Q: A phenylalanine on an exposed strand sits amid this site on a CMP/dCMP-type deaminase domain-containing protein from a viral metagenome.

The target: MIFYFKIKIYIKLNMCYIKTRRQAESQNQEDEIEINKKHQLFLDIAAETAKFSTMQQKHGAVVVHKNKVIACGFNYTTHFLNDNNSIHAEVAAITQVLKNKNILNECDIYVVRIAPQRFNNCLKMSKPCDKCTRFIKKYNIRKTYYSTNYEYDYNYLNI

The starting 76-residue minibinder: DAIEELEDMMMKMAKELAKDLKKKGKGDKGEVIQKVGAEAKRALKEFAKRGDDEDVKKFMKAVQRIIVVIAKIIAQ

This is the structural model for those sequences.
């Protein structure tokens, strides 16, 4: 049930509650719920990873192979007072896998942005920038999922 | 400093995840995560005594590797 965003999902849930209450669940509907739980798990891990960023725009990225987390990255700078030399979360995560780059075309990447702790680390839209998108495409990563401004929600890159 | 903050965040992350796992009846995974967090904090203090850009890079890579260990436990 990812058809609606948070606000529309609450309204839709009251209507769709009758559908699921009829116990007319199909195997496809159960599979969609399980897939969304897996996506949400990896997005949650990316959000926790993002908390380790010392930068104002906190990003986390998780590389997943066959439902296993194989890399986690967050953005940082090698000079704590100079953002111009930042390493992006997507690059930090993918470069951990480059020794075995042949598996990257079977991998998904999950990207999250969060606000700083003083704003309760709330979710922010995290569409990868053009440079990171080219990096992802260069290694033929299978799927890229990224956070929106809403919990229990995500978007994906069409590349 | 920023490095000590990251050490404390590692411990806090491990404790919060262990609490959540206990609520879900997975307390044994939570105990492993707390042990990993405590051992990681001790190891990261040795990196924090170094100060140049390559040491910062090595430190951040070490933090990310520890997060992967924790994430694998969560995702089992």
């Amino acid at each position: 049930m990812i058809f609606y965003f948070k606000i529309k999902i609450y309204i839709k849930l009251n209507m769709c509650y009758i559908k699921t209450r009829r116990q007319a669940e199909s195997q496809n509907q159960e599979d969609e719920i399980e897939i969304n739980k897996k996506h949400q798990l990896f997005l949650d891990i990316a959000a926790e990873t993002a908390k380790f960023s010392t930068m104002q725009q906190k990003h986390g990225a998780v590389v997943v192979h066959k439902n296993k987390v194989i890399a986690c990255g967050f953005n940082y700078t090698t000079h704590f007072l100079n953002d111009n030399n930042s390493i992006h979360a997507e690059v930090a995560a993918i470069t951990q896998v480059l020794k075995n780059k042949n598996i990257l075309n079977e991998c998904d990447i999950y990207v999250v942005r969060i606000a700083p702790q003083r704003f309760n680390n709330c979710l922010k839209m995290s569409k990868p920038c053009d440079k990171c998108t080219r990096f992802i495409k260069k290694y033929n990563i299978r799927k890229t999922y990224y956070s929106t401004n809403y919990e229990y929600d995500y978007n994906y890159l069409n590349i | 400093d920023a490095i000590e903050e990251l050490e404390d965040m590692m411990m806090k992350m491990a404790k919060e995840l262990a609490k959540d796992l206990k609520k879900k009846g997975k307390g044994d995974k939570g105990e492993v995560i707390q042990k990993v967090g405590a051992e990681a904090k001790r190891a990261l203090k040795e990196f924090a005594k170094r100060g140049d850009d390559e040491d910062v890079k090595k430190f951040m890579k070490a933090v990310q590797r520890i997060i992967v260990v924790i994430a694998k436990i969560i995702a089992q």

How do they meet?

A: All structures and outcomes here are computed predictions, not laboratory measurements. That residue, target Phe74, meets Met60, Val63, Gln64 and Ile67 of the binder's third helix. Further along, binder Val68, Ala71 and Lys72 lie over the same strand.

Q: The first trial mutates the binder with Leu6→Phe/Met60→Trp/Ile67→Phe. What happens?

A: Leu6 has no stable contact, Met60 rests on target Phe74 and Tyr76, and Ile67 on target Thr49, Phe52, Cys72 and Phe74. The variant is predicted to bind far worse, with no reliable placement. Three new aromatics may be too bulky, though none is individually implicated.

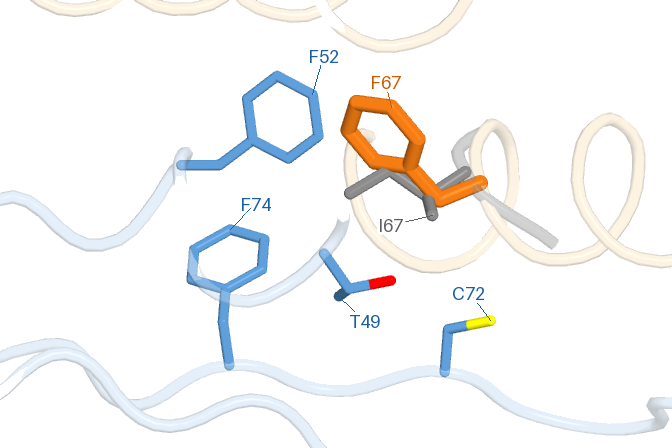
Ile67→Phe, old side chain gray and new orange, with target Thr49, Phe52, Cys72 and Phe74 in blue. Here and below, any dashes link polar atoms that lie close in one sampled model; the text counts only contacts that most of the models share.

Q: And Asp53→Pro/Val56→Arg/Met60→His?

A: Loop residue Asp53 touches target Thr78 and hydrogen-bonds to target His79, Val56 grazes that target loop, and Met60 covers target Phe74 and Tyr76. Predicted binding is worse. Arg56 bonds to the backbone of target Thr78, but Pro53 lacks aspartate's bond, and the binder shifts. Its Gln64 trades a bond to the backbone of target Phe74 for one to target Gln96, possibly a poor exchange.

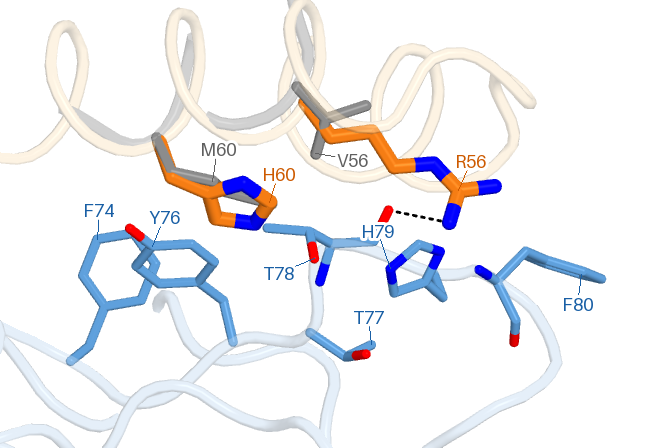
Met60→His/Val56→Arg beside target Phe74 and Tyr76 through Phe80.

Q: What about Met10→Thr/Lys12→Glu/Gln64→Ala?

A: The two first-helix residues lack steady partners, while Gln64 lies along target Cys72 to Phe74, making that backbone bond. This version is predicted to bind far worse, and its position is uncertain. Alanine's inability to make the bond may contribute.

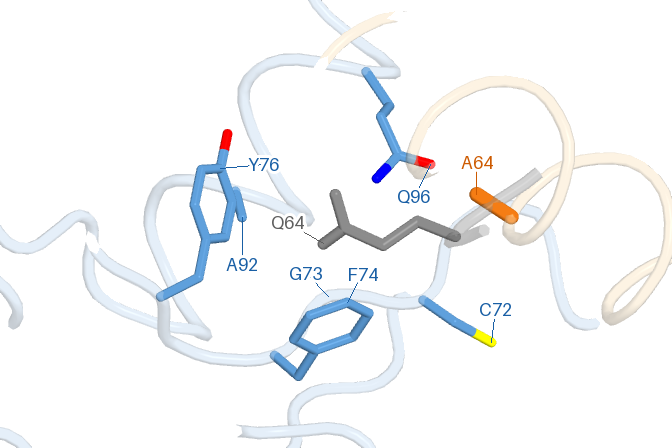
Gln64→Ala, overlaid on the earlier pose, near target Cys72, Gly73 and Phe74.

Q: How does Met13→Tyr/Gln64→Ala/Val68→Ala/Lys72→Arg fare?

A: Met13 has no regular partner, Gln64 bonds to the strand, Val68 covers target Ile70 to Cys72, and Lys72 touches target Val69. Far worse binding is predicted, without a dependable pose. The two alanines plausibly remove too much of the grip on the strand.

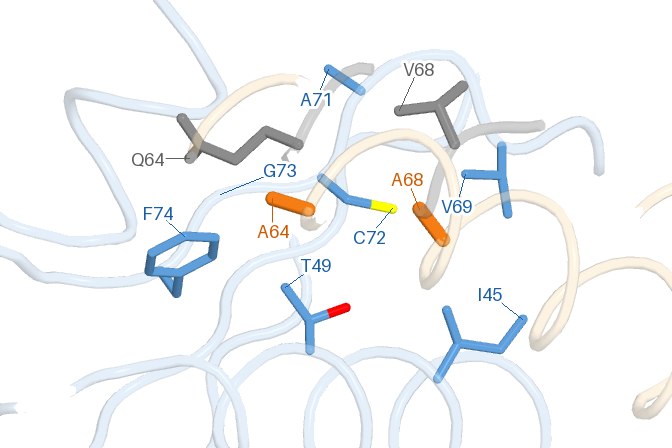
Gln64→Ala/Val68→Ala, overlaid on the earlier pose, facing target Val69 and Ala71 through Phe74.

Q: What comes of Ala2→Pro/Met9→Gln/Met60→Tyr/Val63→Ala?

A: Ala2 and Met9 are outside the interface; Met60 meets target Phe74 and Tyr76, and Val63 bridges target Phe52 and Phe74. The result is predicted to bind worse. Tyr60 adds a hydrogen bond to target Thr54, but Ala63 no longer reaches target Phe52, and lost packing may outweigh the gain.

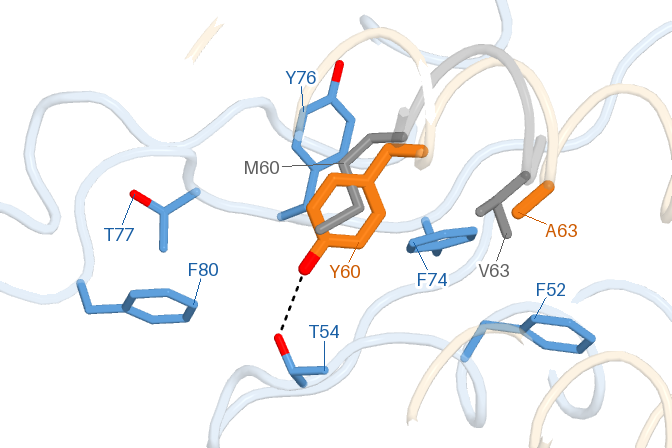
Met60→Tyr/Val63→Ala among target Phe52, Thr54, Phe74 and Tyr76.

Q: And Met9→Ile/Asp53→Asn/Ile67→Trp/Val68→Met?

A: Met9 is unengaged, Asp53 holds target Thr78 and His79, Ile67 sits between the target's helix and strand, and Val68 lies on that strand. The variant is predicted to bind about as well as the incumbent, still the starting design, which stays. Trp67 hydrogen-bonds to target Thr49 but leaves target Phe74, and Asn53 loses the bond to target His79. Gains and losses may cancel.

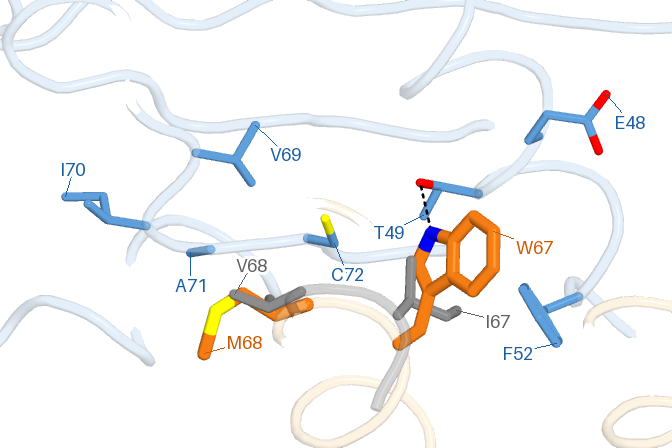
Ile67→Trp/Val68→Met with target Glu48, Thr49, Phe52 and Val69 through Cys72.

Q: What does Gln64→Val/Ala71→Leu/Ala75→Ser do?

A: Gln64 supplies the backbone bond, Ala71 nestles against target Ile45 and Val69, and Ala75 skims the same patch. Binding is predicted to be far worse, with no trustworthy arrangement. Valine cannot replace glutamine's amide, and leucine might crowd a tight spot.

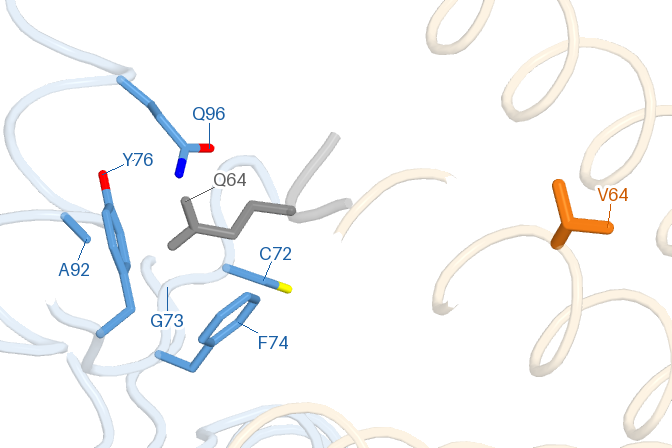
Gln64→Val, overlaid on the earlier pose, by target Cys72, Gly73 and Phe74.

Q: How about Met60→Ser/Val63→Leu/Gln64→His?

A: All three original residues surround target Phe74. The replacement is predicted to bind far worse and cannot be placed reliably. Serine offers little nonpolar surface, and histidine probably misses glutamine's bonding geometry.

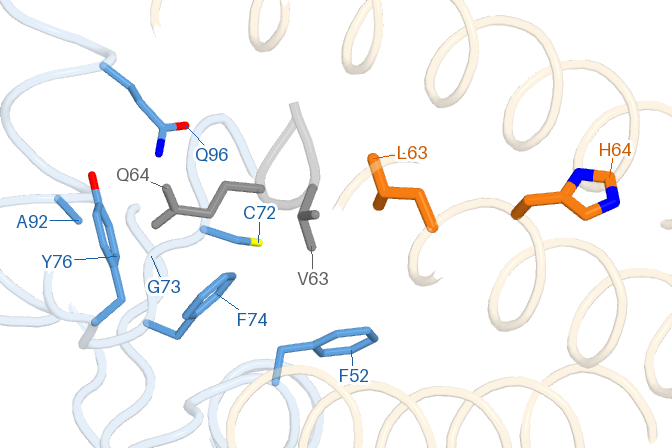
Gln64→His/Val63→Leu, overlaid on the earlier pose, near target Phe52, Phe74 and Tyr76.

Q: And Ile3→Lys/Lys12→Ile/Val68→Ile/Ala75→Val?

A: Ile3 and Lys12 make no lasting contact, Val68 covers target Ile70 to Cys72, and Ala75 brushes target Leu41, Phe42, Ile45 and Val69. The prediction is far worse binding. No clear pose emerges, so contacts cannot explain why.

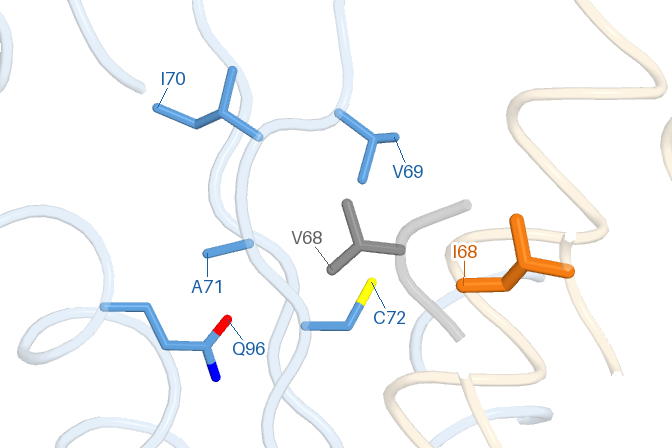
Val68→Ile, overlaid on the earlier pose, against target Val69 through Cys72.

Q: What happens with Lys57→Val/Ile67→Leu/Ala75→Gln?

A: Lys57 only grazes target Tyr76 and Ile87, Ala75 is similarly peripheral, and Ile67 contacts target Thr49, Phe52, Cys72 and Phe74. This design is predicted to bind far better and becomes the incumbent. Leu67 keeps those partners, Val57 meets target Thr78, and Gln75 hydrogen-bonds to the backbone of target Asn67 and Val69. Securing both ends of the helix may help, but no mutation is isolated.

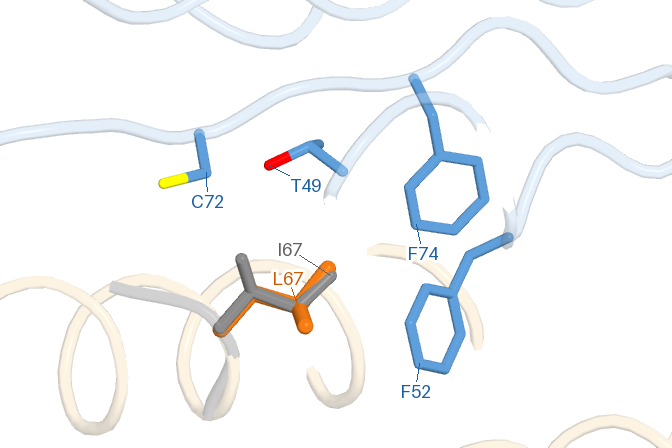
Ile67→Leu amid target Thr49, Phe52, Cys72 and Phe74.

Q: From there, what of Asp53→Pro/Val56→Gln/Val68→Leu/Gln75→Met?

A: Asp53 now lacks a steady partner, Val56 touches target His79, Val68 lies on the strand, and Gln75 makes its backbone bonds. Predicted to bind better, the variant takes over as incumbent. Gln56 hydrogen-bonds to target Thr77 and the backbone of target Thr77 and His79, while Pro53 hardly participates. Leu68 extends to target Val69, and Met75 exchanges hydrogen bonds for packing against target Phe42 and Ile45. Polar pairing at the loop and wider nonpolar coverage probably combine.

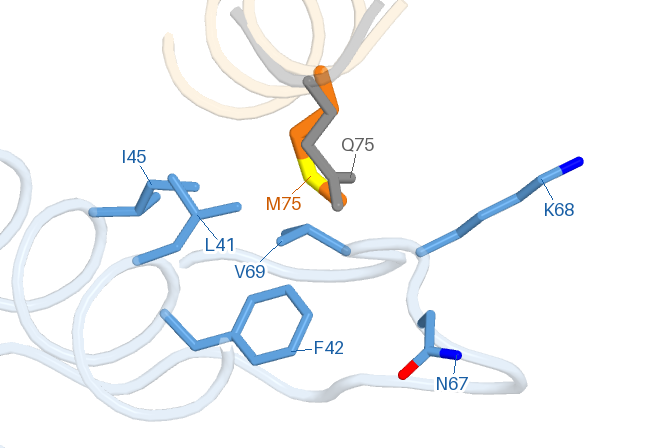
Gln75→Met near target Phe42, Ile45, Asn67, Lys68 and Val69.

Q: And Met9→Gln/Met10→Ser/Met13→Gln/Leu67→Met?

A: In this incumbent, all three first-helix methionines touch target Phe52, and Leu67 meets target Thr49, Phe52 and Phe74. The variant is predicted to bind far worse. Ser10 scarcely reaches target Phe52, and Met67 loses target Phe74. New hydrogen bonds from Gln13 to target Glu48, and a salt bridge from binder Glu16 to target Lys51, apparently cannot replace nonpolar cover over those rings.

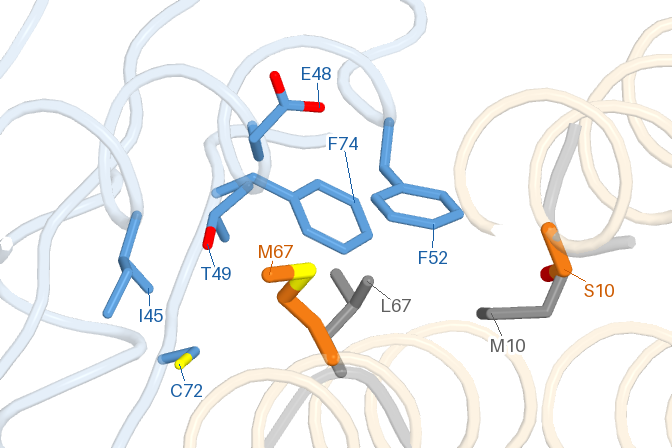
Leu67→Met/Met10→Ser around target Glu48, Thr49, Phe52 and Phe74.

Q: What about Gln34→Lys/Gly37→Arg/Ile66→Phe?

A: Neither the second-helix pair nor third-helix Ile66 consistently touches the target. Worse binding is predicted. The replacements make no stable contact either, leaving the result unexplained by the interface.

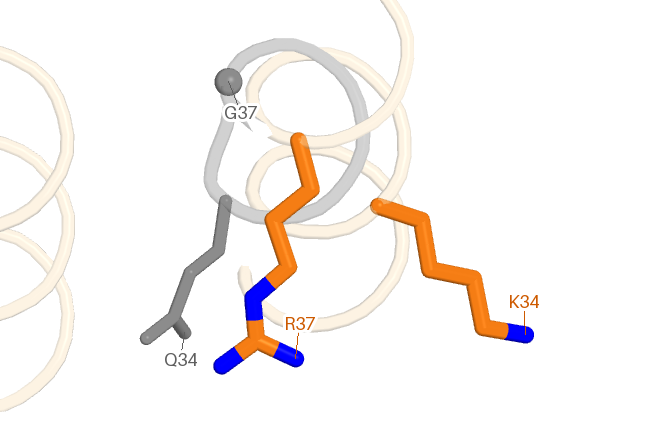
Gln34→Lys/Gly37→Arg, with the old binder overlaid on the new pose and no target residue close enough to draw.

Q: How does Met10→Lys/Glu54→Gln/Gln56→Asn/Leu68→Arg do?

A: Met10 touches target Phe52, loop residue Glu54 skims target His79, Gln56 bonds to the target loop, and Leu68 spans target Val69 to Cys72. This one is predicted to bind worse. Gln54 and Asn56 bond to the target loop's backbone, but Arg68 retains only target Ile70 and Ala71, and binder positions 6, 9 and 10 leave target Phe52. Charged side chains likely suit these nonpolar patches poorly.

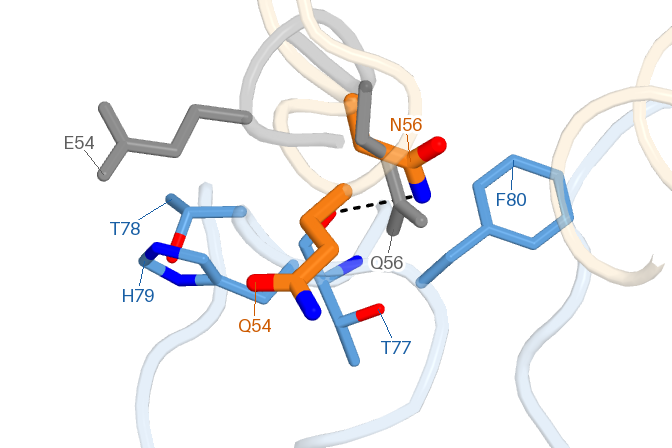
Gln56→Asn/Glu54→Gln along target Thr77 through Phe80.

Q: And Gly37→Arg/Lys41→Arg/Leu44→Met?

A: None of these second-helix residues has a persistent contact. The variant is predicted to bind far worse. Both arginines hydrogen-bond to target Gln117, Met44 meets target Thr54, and Arg37 lies on target Lys51 and Phe52, while binder Leu6 and Met9 lose that ring. The second helix seems to engage at the expense of the first.

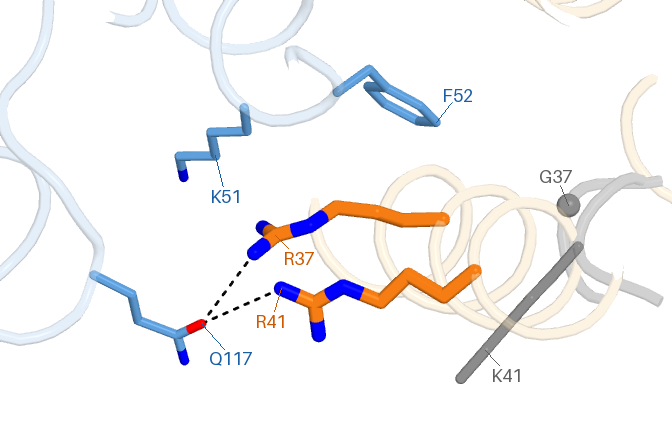
Gly37→Arg/Lys41→Arg, with the old binder overlaid on the new pose, near target Lys51, Phe52 and Gln117.

Q: What does Leu6→His/Met60→Leu/Leu68→Tyr/Ala71→Met bring?

A: Leu6 touches target Phe52 and Thr54, Met60 target Phe74 and Tyr76, and Leu68 and Ala71 share target Val69 on the strand. Predicted binding is far worse, with no convincing pose. Tyrosine and methionine might overfill the space against the strand, though the other mutations could also matter.

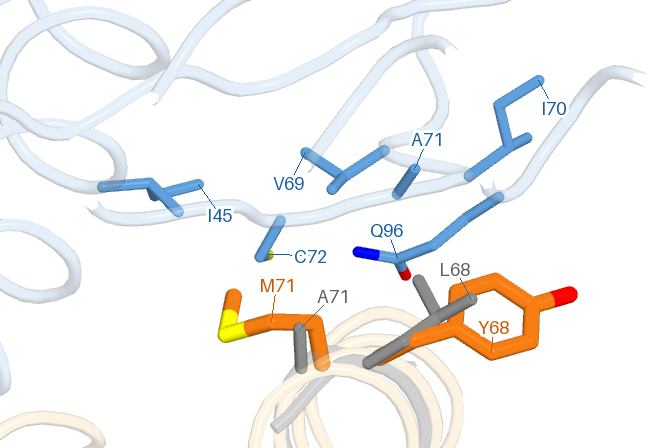
Leu68→Tyr/Ala71→Met beside target Ile45 and Val69 through Cys72.

Q: Which design comes out best overall?

A: The incumbent carrying Asp53→Pro/Val56→Gln/Lys57→Val/Ile67→Leu/Val68→Leu/Ala75→Met, which is predicted to bind far better than the start.

Its sequence: DAIEELEDMMMKMAKELAKDLKKKGKGDKGEVIQKVGAEAKRALKEFAKRGDPEDQVKFMKAVQRILLVIAKIIMQ

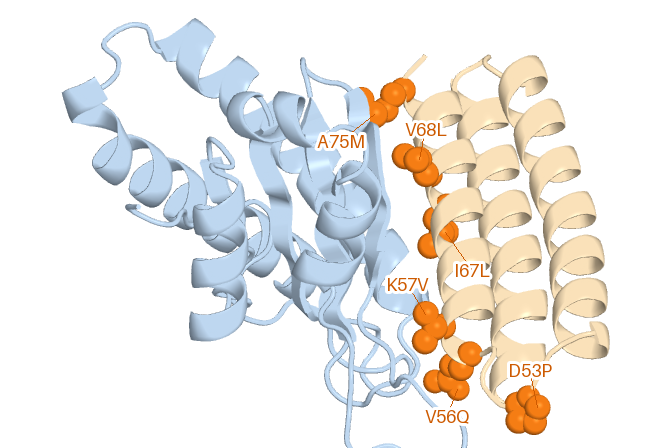
The whole final complex, target pale blue and binder pale orange, with side chains that differ from the start as orange spheres.

Q: So what does this target want from a binder?

A: The predictions favor a mostly nonpolar helix along the target strand, with Gln64 bonding to the backbone of target Phe74 and Gln56 to the adjoining loop. Medium-sized hydrophobic side chains do most of the packing: Met60, Val63 and Leu67 around target Phe74, Leu68 on the strand beside a small Ala71, and Met75 by target Phe42 and Ile45. First-helix Leu6, Met9, Met10 and Met13 cover target Phe52.

Because mutations come in groups, single-position lessons are inferences. Still, the predictions disfavor every variant that replaces Gln64 or Met60, enlarges Ala71, puts arginine at binder position 37, or makes the cover over target Phe52 polar. Extra hydrogen bonds alone do not ensure better predicted binding, especially when packing on the target's aromatic rings is lost.